Nanobody variants against a RelE/StbE family toxin

The target is an addiction module toxin of the RelE/StbE family, from the Rhizobium/Agrobacterium group.

Target sequence: MNVKFSPQANADLIAIHAYISDRDELAADRILSRLRQATETLGHYPMLGRPGSVADTREFPVHGLPYTIIYRMVSTAQLDIVTVLHQRMLYPPSED

Starting nanobody, numbered sequentially along the chain: EVQLVESGGGLVQPGGSLRLSCAASGRTDGIVGEAWYRQAPGKGRELVAGILRGGSTNYADSVKGRFTISRDNAKNTLYLQMNSLRPEDTAVYYCVAKVIFLDDEGVSVEWLSYYWGQGTLVTVSS

The two are predicted to dock like this:
Amino acid sequence: MNVKFSPQANADLIAIHAYISDRDELAADRILSRLRQATETLGHYPMLGRPGSVADTREFPVHGLPYTIIYRMVSTAQLDIVTVLHQRMLYPPSED
Amino acid sequence: EVQLVESGGGLVQPGGSLRLSCAASGRTDGIVGEAWYRQAPGKGRELVAGILRGGSTNYADSVKGRFTISRDNAKNTLYLQMNSLRPEDTAVYYCVAKVIFLDDEGVSVEWLSYYWGQGTLVTVSS
Repeated sequence: MNVKFSPQANADLIAIHAYISDRDELAADRILSRLRQATETLGHYPMLGRPGSVADTREFPVHGLPYTIIYRMVSTAQLDIVTVLHQRMLYPPSED
Repeated sequence: EVQLVESGGGLVQPGGSLRLSCAASGRTDGIVGEAWYRQAPGKGRELVAGILRGGSTNYADSVKGRFTISRDNAKNTLYLQMNSLRPEDTAVYYCVAKVIFLDDEGVSVEWLSYYWGQGTLVTVSS
């Protein structure tokens, strides 16, 4: 499937990289590479994530990282990355 | 998608000062780090100073205490203040930006890319 990133997902990736880079820029680059690889895997195997709490979404916890990819299959050919969340965060955001 | 234009190079005597500027334009919201590199005649490019989106800086040992990297976010401009210049600082200085690309067109995108300016020549000579 073709993988597309929402504006929120792009903002999340930038924020994740910036947070980690402050401590270790090489680690930040490696984590971003692993997140990229996970999204490519979801492009080939879109049913790997579990059904999400929001209708039409799926959730894929990335092995060995504290991040979950929230995504949606918008057609048989297109998968949208909705957001990338730290494991402690709810999706959708509530009562903040 | 990101364009970088350096300025401020020139001829200066040893012990003098110069301030380099690097103006960024285009899709600059994805910049996660910026740096100055230099290339002396017959040598490879080497890191001079870097600054991360969060404000952390780093410097090559050869320039610590003499050079200061900074950024004006309102102008999208990176600076290098060079003091106590030495003949070995003679080089072409390049601005570079590390960018996470934002793709809103459904096209596969490089997640980390480096954009380079054209360089500005600094000559330190008597």

Every structure and binding outcome here is predicted by computation, and none is measured.

Problem: The nanobody's W111, in CDR3, rests against target residues F5, L13, L32, L35 and R36. What does W111→F do?

Solution: The modelled interaction gets weaker, and the starting sequence remains the working design. The variant has no reliable placement on the target. Phenylalanine's smaller ring probably covers less of this broad, mostly hydrophobic patch.

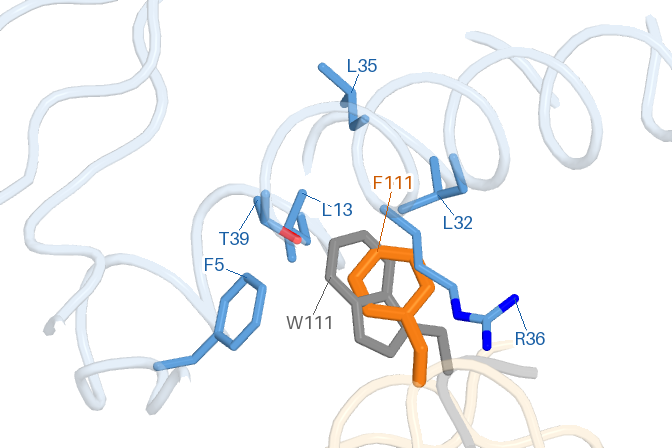
W111→F, with the old side chain gray, the new one orange, and target residues F5, L13, L32, L35, R36 and T39 blue. The close-ups each come from a single predicted structure, whose polar contacts are dashed; some don't hold up in repeat predictions, and the text doesn't count them.

Problem: Also in CDR3, I100 touches the target's I14, H17 and L32, while V109 has no consistent partner. How do I100→M and V109→I fare together?

Solution: They are expected to reduce affinity, and the binding geometry becomes uncertain. Flexible methionine may fit less snugly than branched isoleucine, though either swap could be responsible.

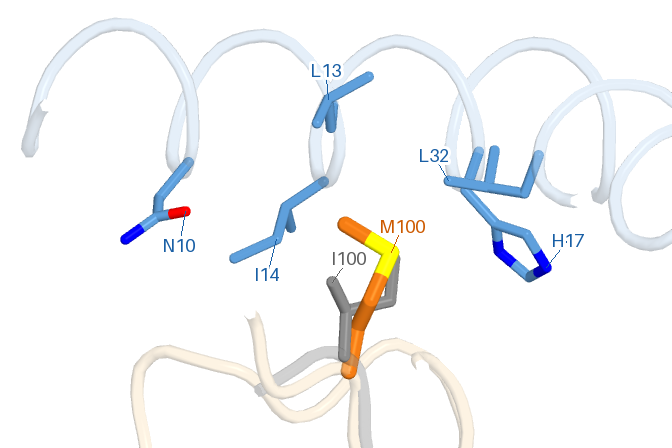
I100→M beside target residues I14, H17 and L32.

Problem: G106 in CDR3 grazes the target's N2 and K4, and W111 covers the patch around target L32. What follows from G106→V with W111→M?

Solution: Predicted binding is much weaker, with no dependable pose. Losing the broad indole ring is a plausible cause, although valine could also constrain the loop.

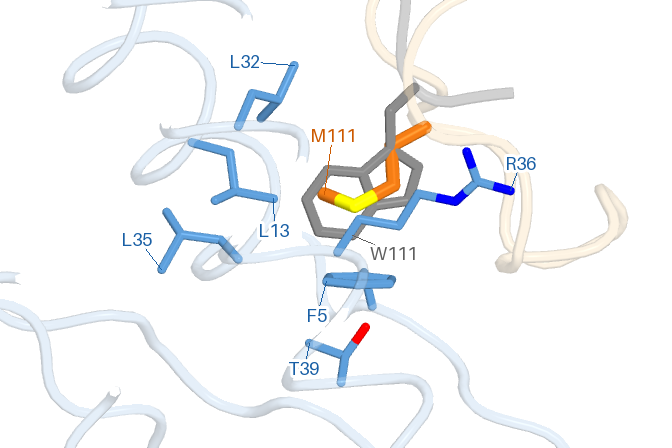
W111→M among target residues F5, L13, L32, L35 and R36.

Problem: R53 in CDR2 lies against the target's I14 and A18, and I100 against its I14, H17 and L32. What about R53→W with I100→N?

Solution: A large loss of affinity is expected, and the new contacts cannot be read with confidence. Polar asparagine may suit the greasy surface poorly, or tryptophan may crowd the target helix.

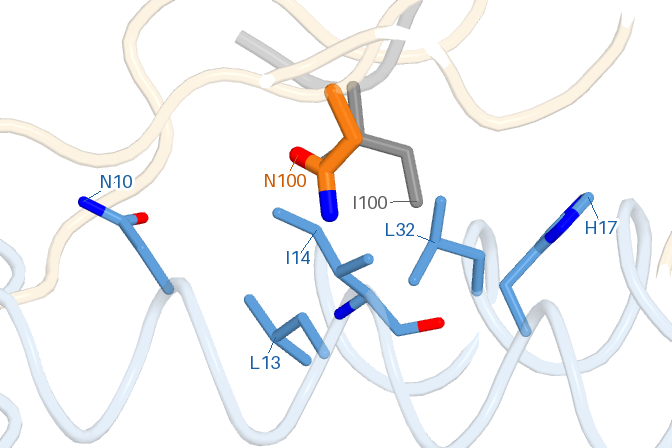
I100→N, overlaid on the working design's pose, near target residues I14, H17 and L32.

Problem: The nanobody's G106 only brushes target residues N2 and K4. Does G106→S alone matter?

Solution: The modelled interaction is essentially unchanged, so the swap is not kept. Serine finds no lasting partner, suggesting that this position lies outside the main interface.

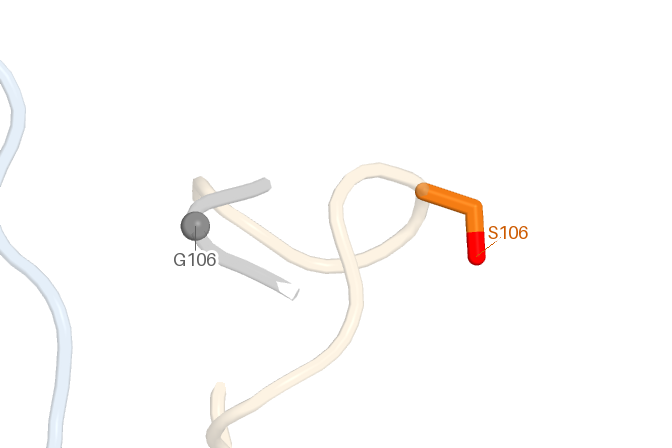
G106→S, with the earlier nanobody overlaid on the new pose and no target residue close enough to draw.

Problem: In CDR2, L52 touches the target's S21, and S56 hydrogen bonds to its D22. What happens with L52→H and S56→I?

Solution: Binding is predicted to weaken, and no convincing pose emerges. Isoleucine cannot replace serine's side-chain hydrogen bond, which may contribute, but histidine's share is unknown.

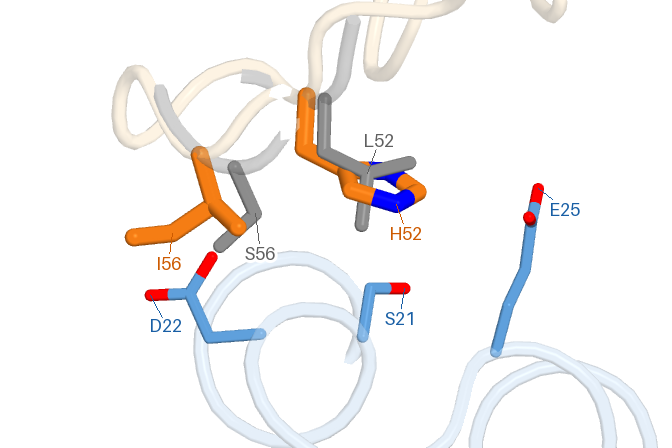
L52→H and S56→I beside target residues S21, D22 and E25.

Problem: The nanobody's R53 leans on target I14 and A18, while its S56 bonds to target D22. How does R53→V with S56→N compare?

Solution: This pair lowers the expected affinity and leaves the placement unclear. Valine may lack arginine's reach, or asparagine may sit awkwardly in serine's place.

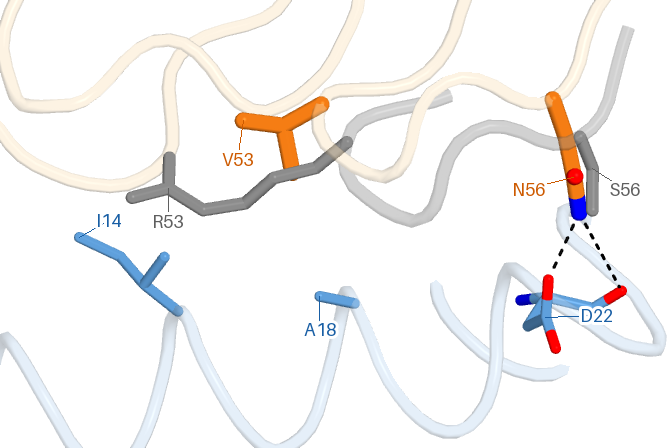
R53→V and S56→N near target residues I14, A18 and D22.

Problem: L52 in CDR2 contacts the target's S21, and nearby G54 skims its D22. What do L52→Q and G54→L bring?

Solution: The modelled interaction gets much stronger, and this variant becomes the working design. Q52 touches target S21, D22 and E25, hydrogen bonding to E25, while L54 settles against target A18 and D22. The nanobody's S56 now packs against D22 too, gaining hydrogen bonds that involve each residue's backbone. An amide likely suits this acidic patch, with leucine adding surface that glycine lacks.

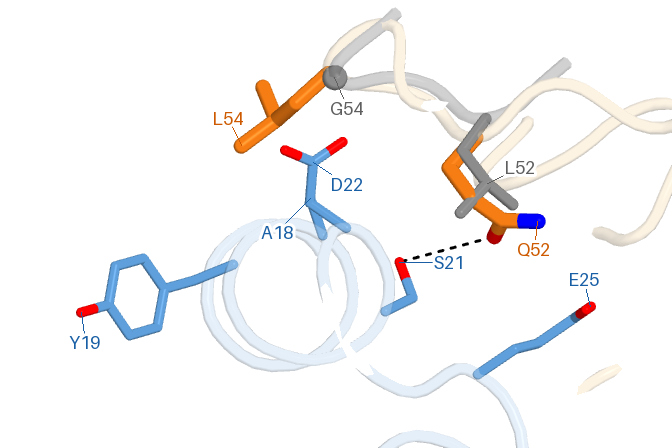
L52→Q and G54→L against target residues A18, S21, D22 and E25.

Problem: The nanobody's Q52 now meets target S21, D22 and E25. What if Q52→L is made with L54 left in place?

Solution: Predicted affinity falls sharply, so Q52 stays. Leucine reaches only target S21. L54 loses contact with target D22, and S56 trades its backbone-mediated bonds to D22 for a side-chain one. Glutamine thus appears both to bind E25 and to help seat the loop.

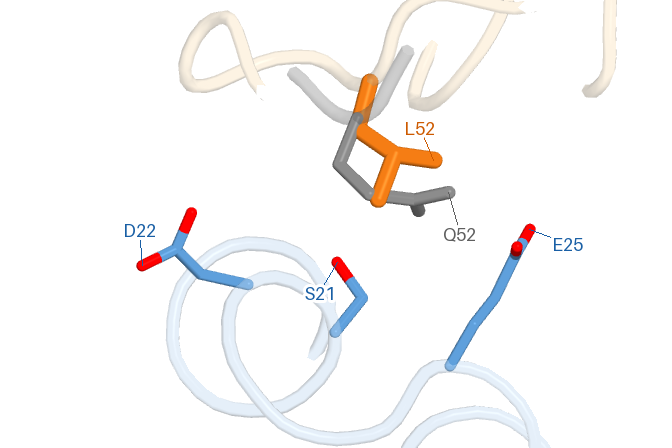
Q52→L facing target residues S21, D22 and E25.

Problem: K98 in CDR3 forms salt bridges with the target's E25 and D29, and Y114 lightly touches that same D29. What comes of K98→Q with Y114→A?

Solution: The computed interaction is far weaker, without a trustworthy pose. Neutral glutamine cannot form salt bridges, the likeliest explanation, though removing the tyrosine may also count.

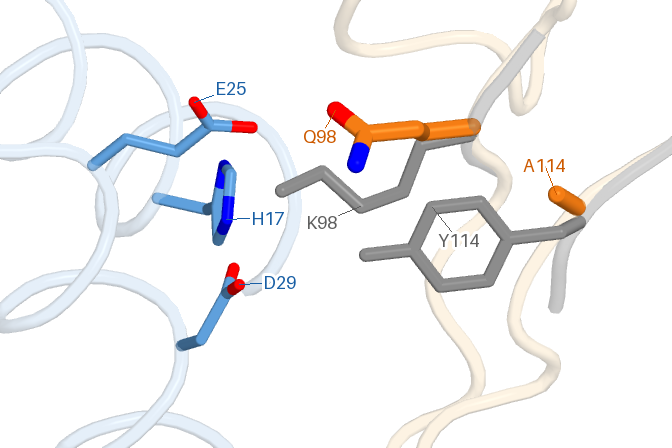
K98→Q and Y114→A, overlaid on the working design's pose, with target residues H17, E25 and D29.

Problem: In CDR3, S108 has no regular target contact, whereas W111 spans target F5, L13, L32, L35 and R36. How do S108→I and W111→Y perform?

Solution: They are expected to reduce affinity greatly. I108 picks up target F5, but Y111 keeps only L32 and R36. Packing also lapses between Q52 and target E25, and between L112 and target H17. Tyrosine seems too small or too polar to replace tryptophan.

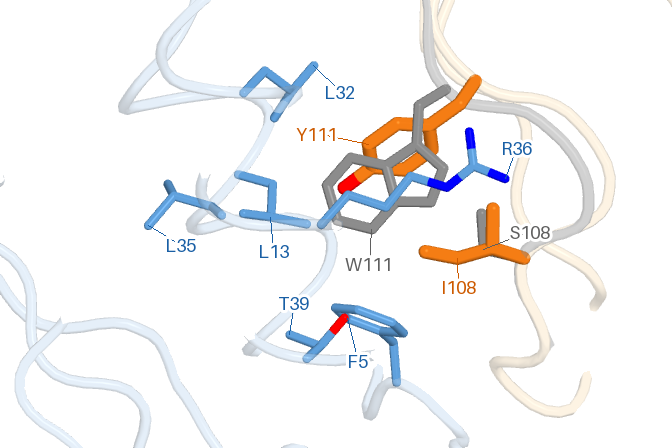
W111→Y and S108→I with target residues F5, L13, L32, L35 and R36.

Problem: G30 in CDR1 just reaches the target's I14, and W111 occupies its hydrophobic patch. What is the effect of G30→D with W111→Y?

Solution: Modelled binding again weakens considerably. D30 still only grazes I14, Y111 touches just target R36 and bonds to its backbone, and L112 loses target H17. Both tyrosine variants give up hydrophobic contacts, which suggests a shared cause.

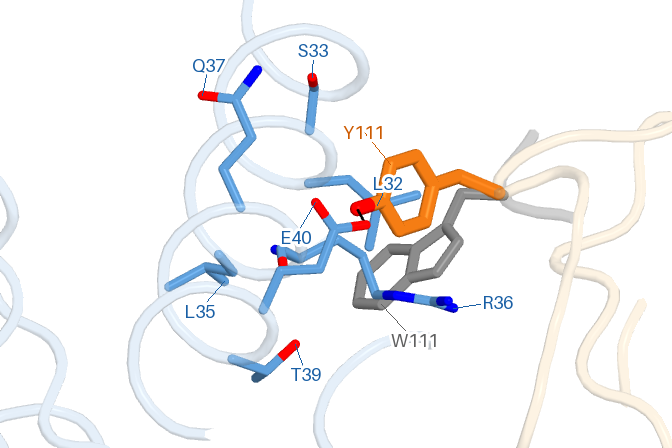
W111→Y near target residues L32, L35, R36 and T39.

Problem: The nanobody's G30 makes glancing contact with target I14, and E110 in CDR3 has no stable partner. Where do G30→N and E110→D lead?

Solution: The pair is expected to enhance affinity, and both swaps join the working design. N30 rests on I14. D110 contacts target S33 and R36, with a hydrogen bond to the first and a salt bridge to the second, although L112 loses target H17. The shorter acid may position its charge better, but either swap could supply the gain.

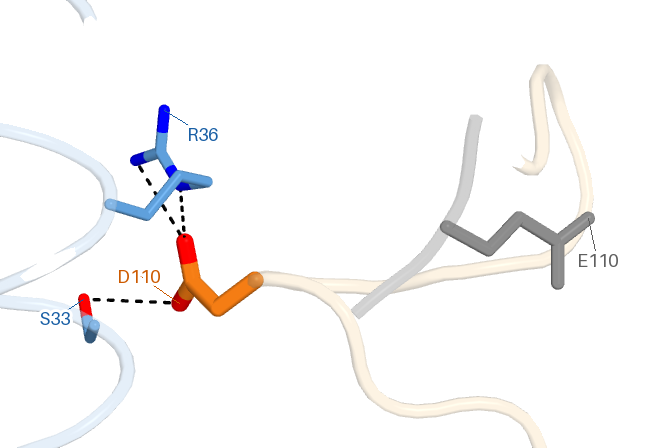
E110→D beside target residues S33 and R36, with the earlier nanobody overlaid on the new pose.

Problem: L102 in CDR3 touches target F5, N10 and L13, sharing F5 and L13 with the nanobody's W111. What if they trade side chains, through L102→W and W111→L?

Solution: The modelled interaction gets much weaker. W102 reaches target F5, L13 and R36, while L111 holds only L32 and R36. Elsewhere, D104 gains target K4 and Q52 loses target D22. The large ring's location apparently matters, since the loop's composition is unchanged.

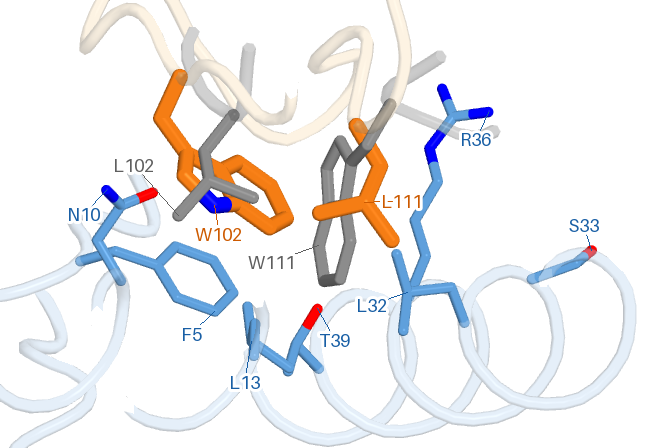
W111→L and L102→W among target residues F5, N10, L13, L32 and R36.

Problem: F101 in CDR3 makes no persistent contact with the target. What does F101→V do?

Solution: Predicted binding gets stronger, and V101 enters the working design. Valine has no steady partner either, and Q52 stops packing against target D22, so the contacts do not explain the gain. An effect on loop shape is possible.

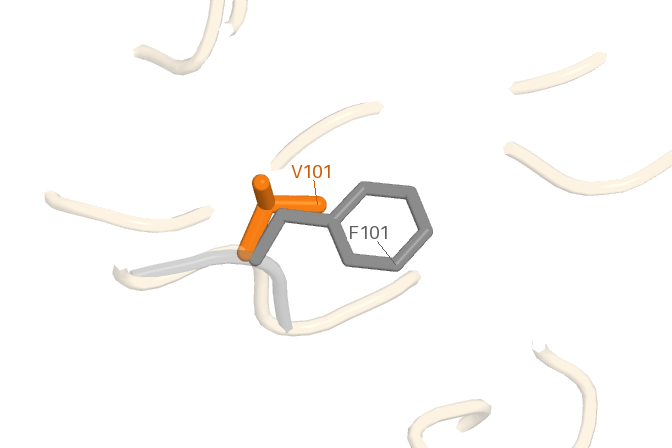
F101→V, with no target residue near enough to show.

Problem: Q52 in CDR2 touches target S21 and E25 and hydrogen bonds to the latter. How does Q52→N compare?

Solution: Expected affinity drops. N52 bonds to target D22 instead, while S56 exchanges its packing and backbone-mediated bonds there for a side-chain bond. Asparagine is probably too short to reach E25.

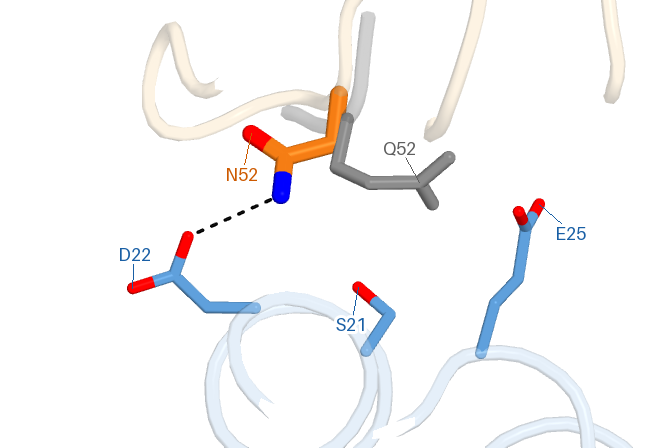
Q52→N beside target residues S21, D22 and E25.

Problem: V32 in CDR1 sits against the target's H17, and S56 packs and hydrogen bonds with its D22. What results from V32→Y and S56→D?

Solution: The computed interaction weakens greatly, and the pose is unresolved. Tyrosine may crowd H17, and aspartate may repel D22, but their effects cannot be separated.

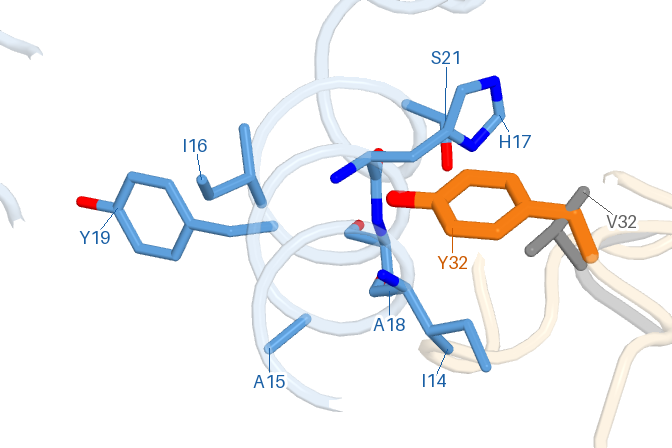
V32→Y, overlaid on the working design's pose, near target residues I14, H17, A18 and S21.

Problem: The nanobody's S56 holds target D22, and its I100 meets target I14, H17 and L32. What about S56→K with I100→Y?

Solution: A steep reduction in affinity is predicted, so neither is kept. K56 touches D22 without hydrogen bonding. Y100 loses H17 but adds target L13 and N10, bonding to N10. V109's backbone gains a bond to target R36, while L102 loses target L13 and D110 loses target S33. The bulkier residues may displace well-fitted neighbours.

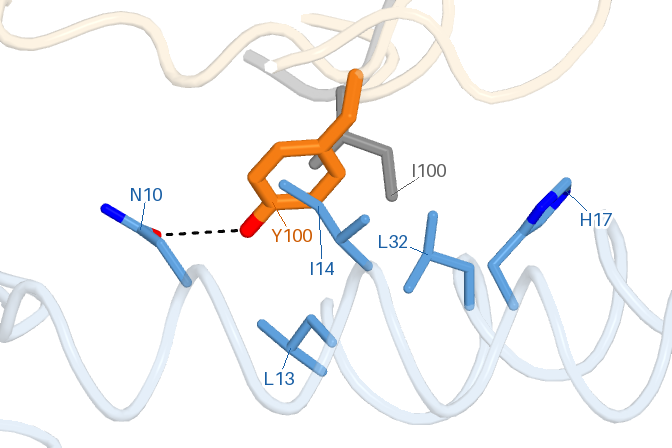
I100→Y among target residues N10, L13, I14, H17 and L32.

The best design overall carries G30→N, L52→Q, G54→L, F101→V and E110→D. Its interface is confidently modelled, and it is predicted to bind much more strongly than the start.

Final sequence: EVQLVESGGGLVQPGGSLRLSCAASGRTDNIVGEAWYRQAPGKGRELVAGIQRLGSTNYADSVKGRFTISRDNAKNTLYLQMNSLRPEDTAVYYCVAKVIVLDDEGVSVDWLSYYWGQGTLVTVSS

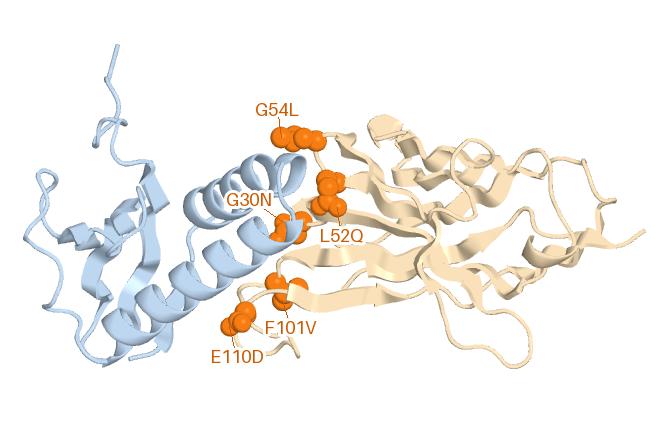
The final complex, with the target pale blue, the nanobody pale orange and side chains that differ from the start as orange spheres.

The predictions favor a binder that covers this target's hydrophobic patch with tryptophan at position 111, supported by the aliphatic I100, L102 and L112. Against the acidic target residues D22, E25 and D29, they favor glutamine's reach at 52, a small hydrogen-bonding serine at 56 and a positive charge at 98. The nanobody's N30, V32, R53 and L54 line the target helix from I14 to D22, while its D110 pairs with target S33 and R36. Valine is preferred to phenylalanine at 101. Single swaps support the choices at 52, 101 and 111, and the rest depend on paired swaps or modelled contacts.

The predictions argue against shrinking or relocating W111, and against shortening Q52 or making it hydrophobic. More tentatively, they discourage neutralizing K98, replacing S56 or I100, and adding bulk at V32.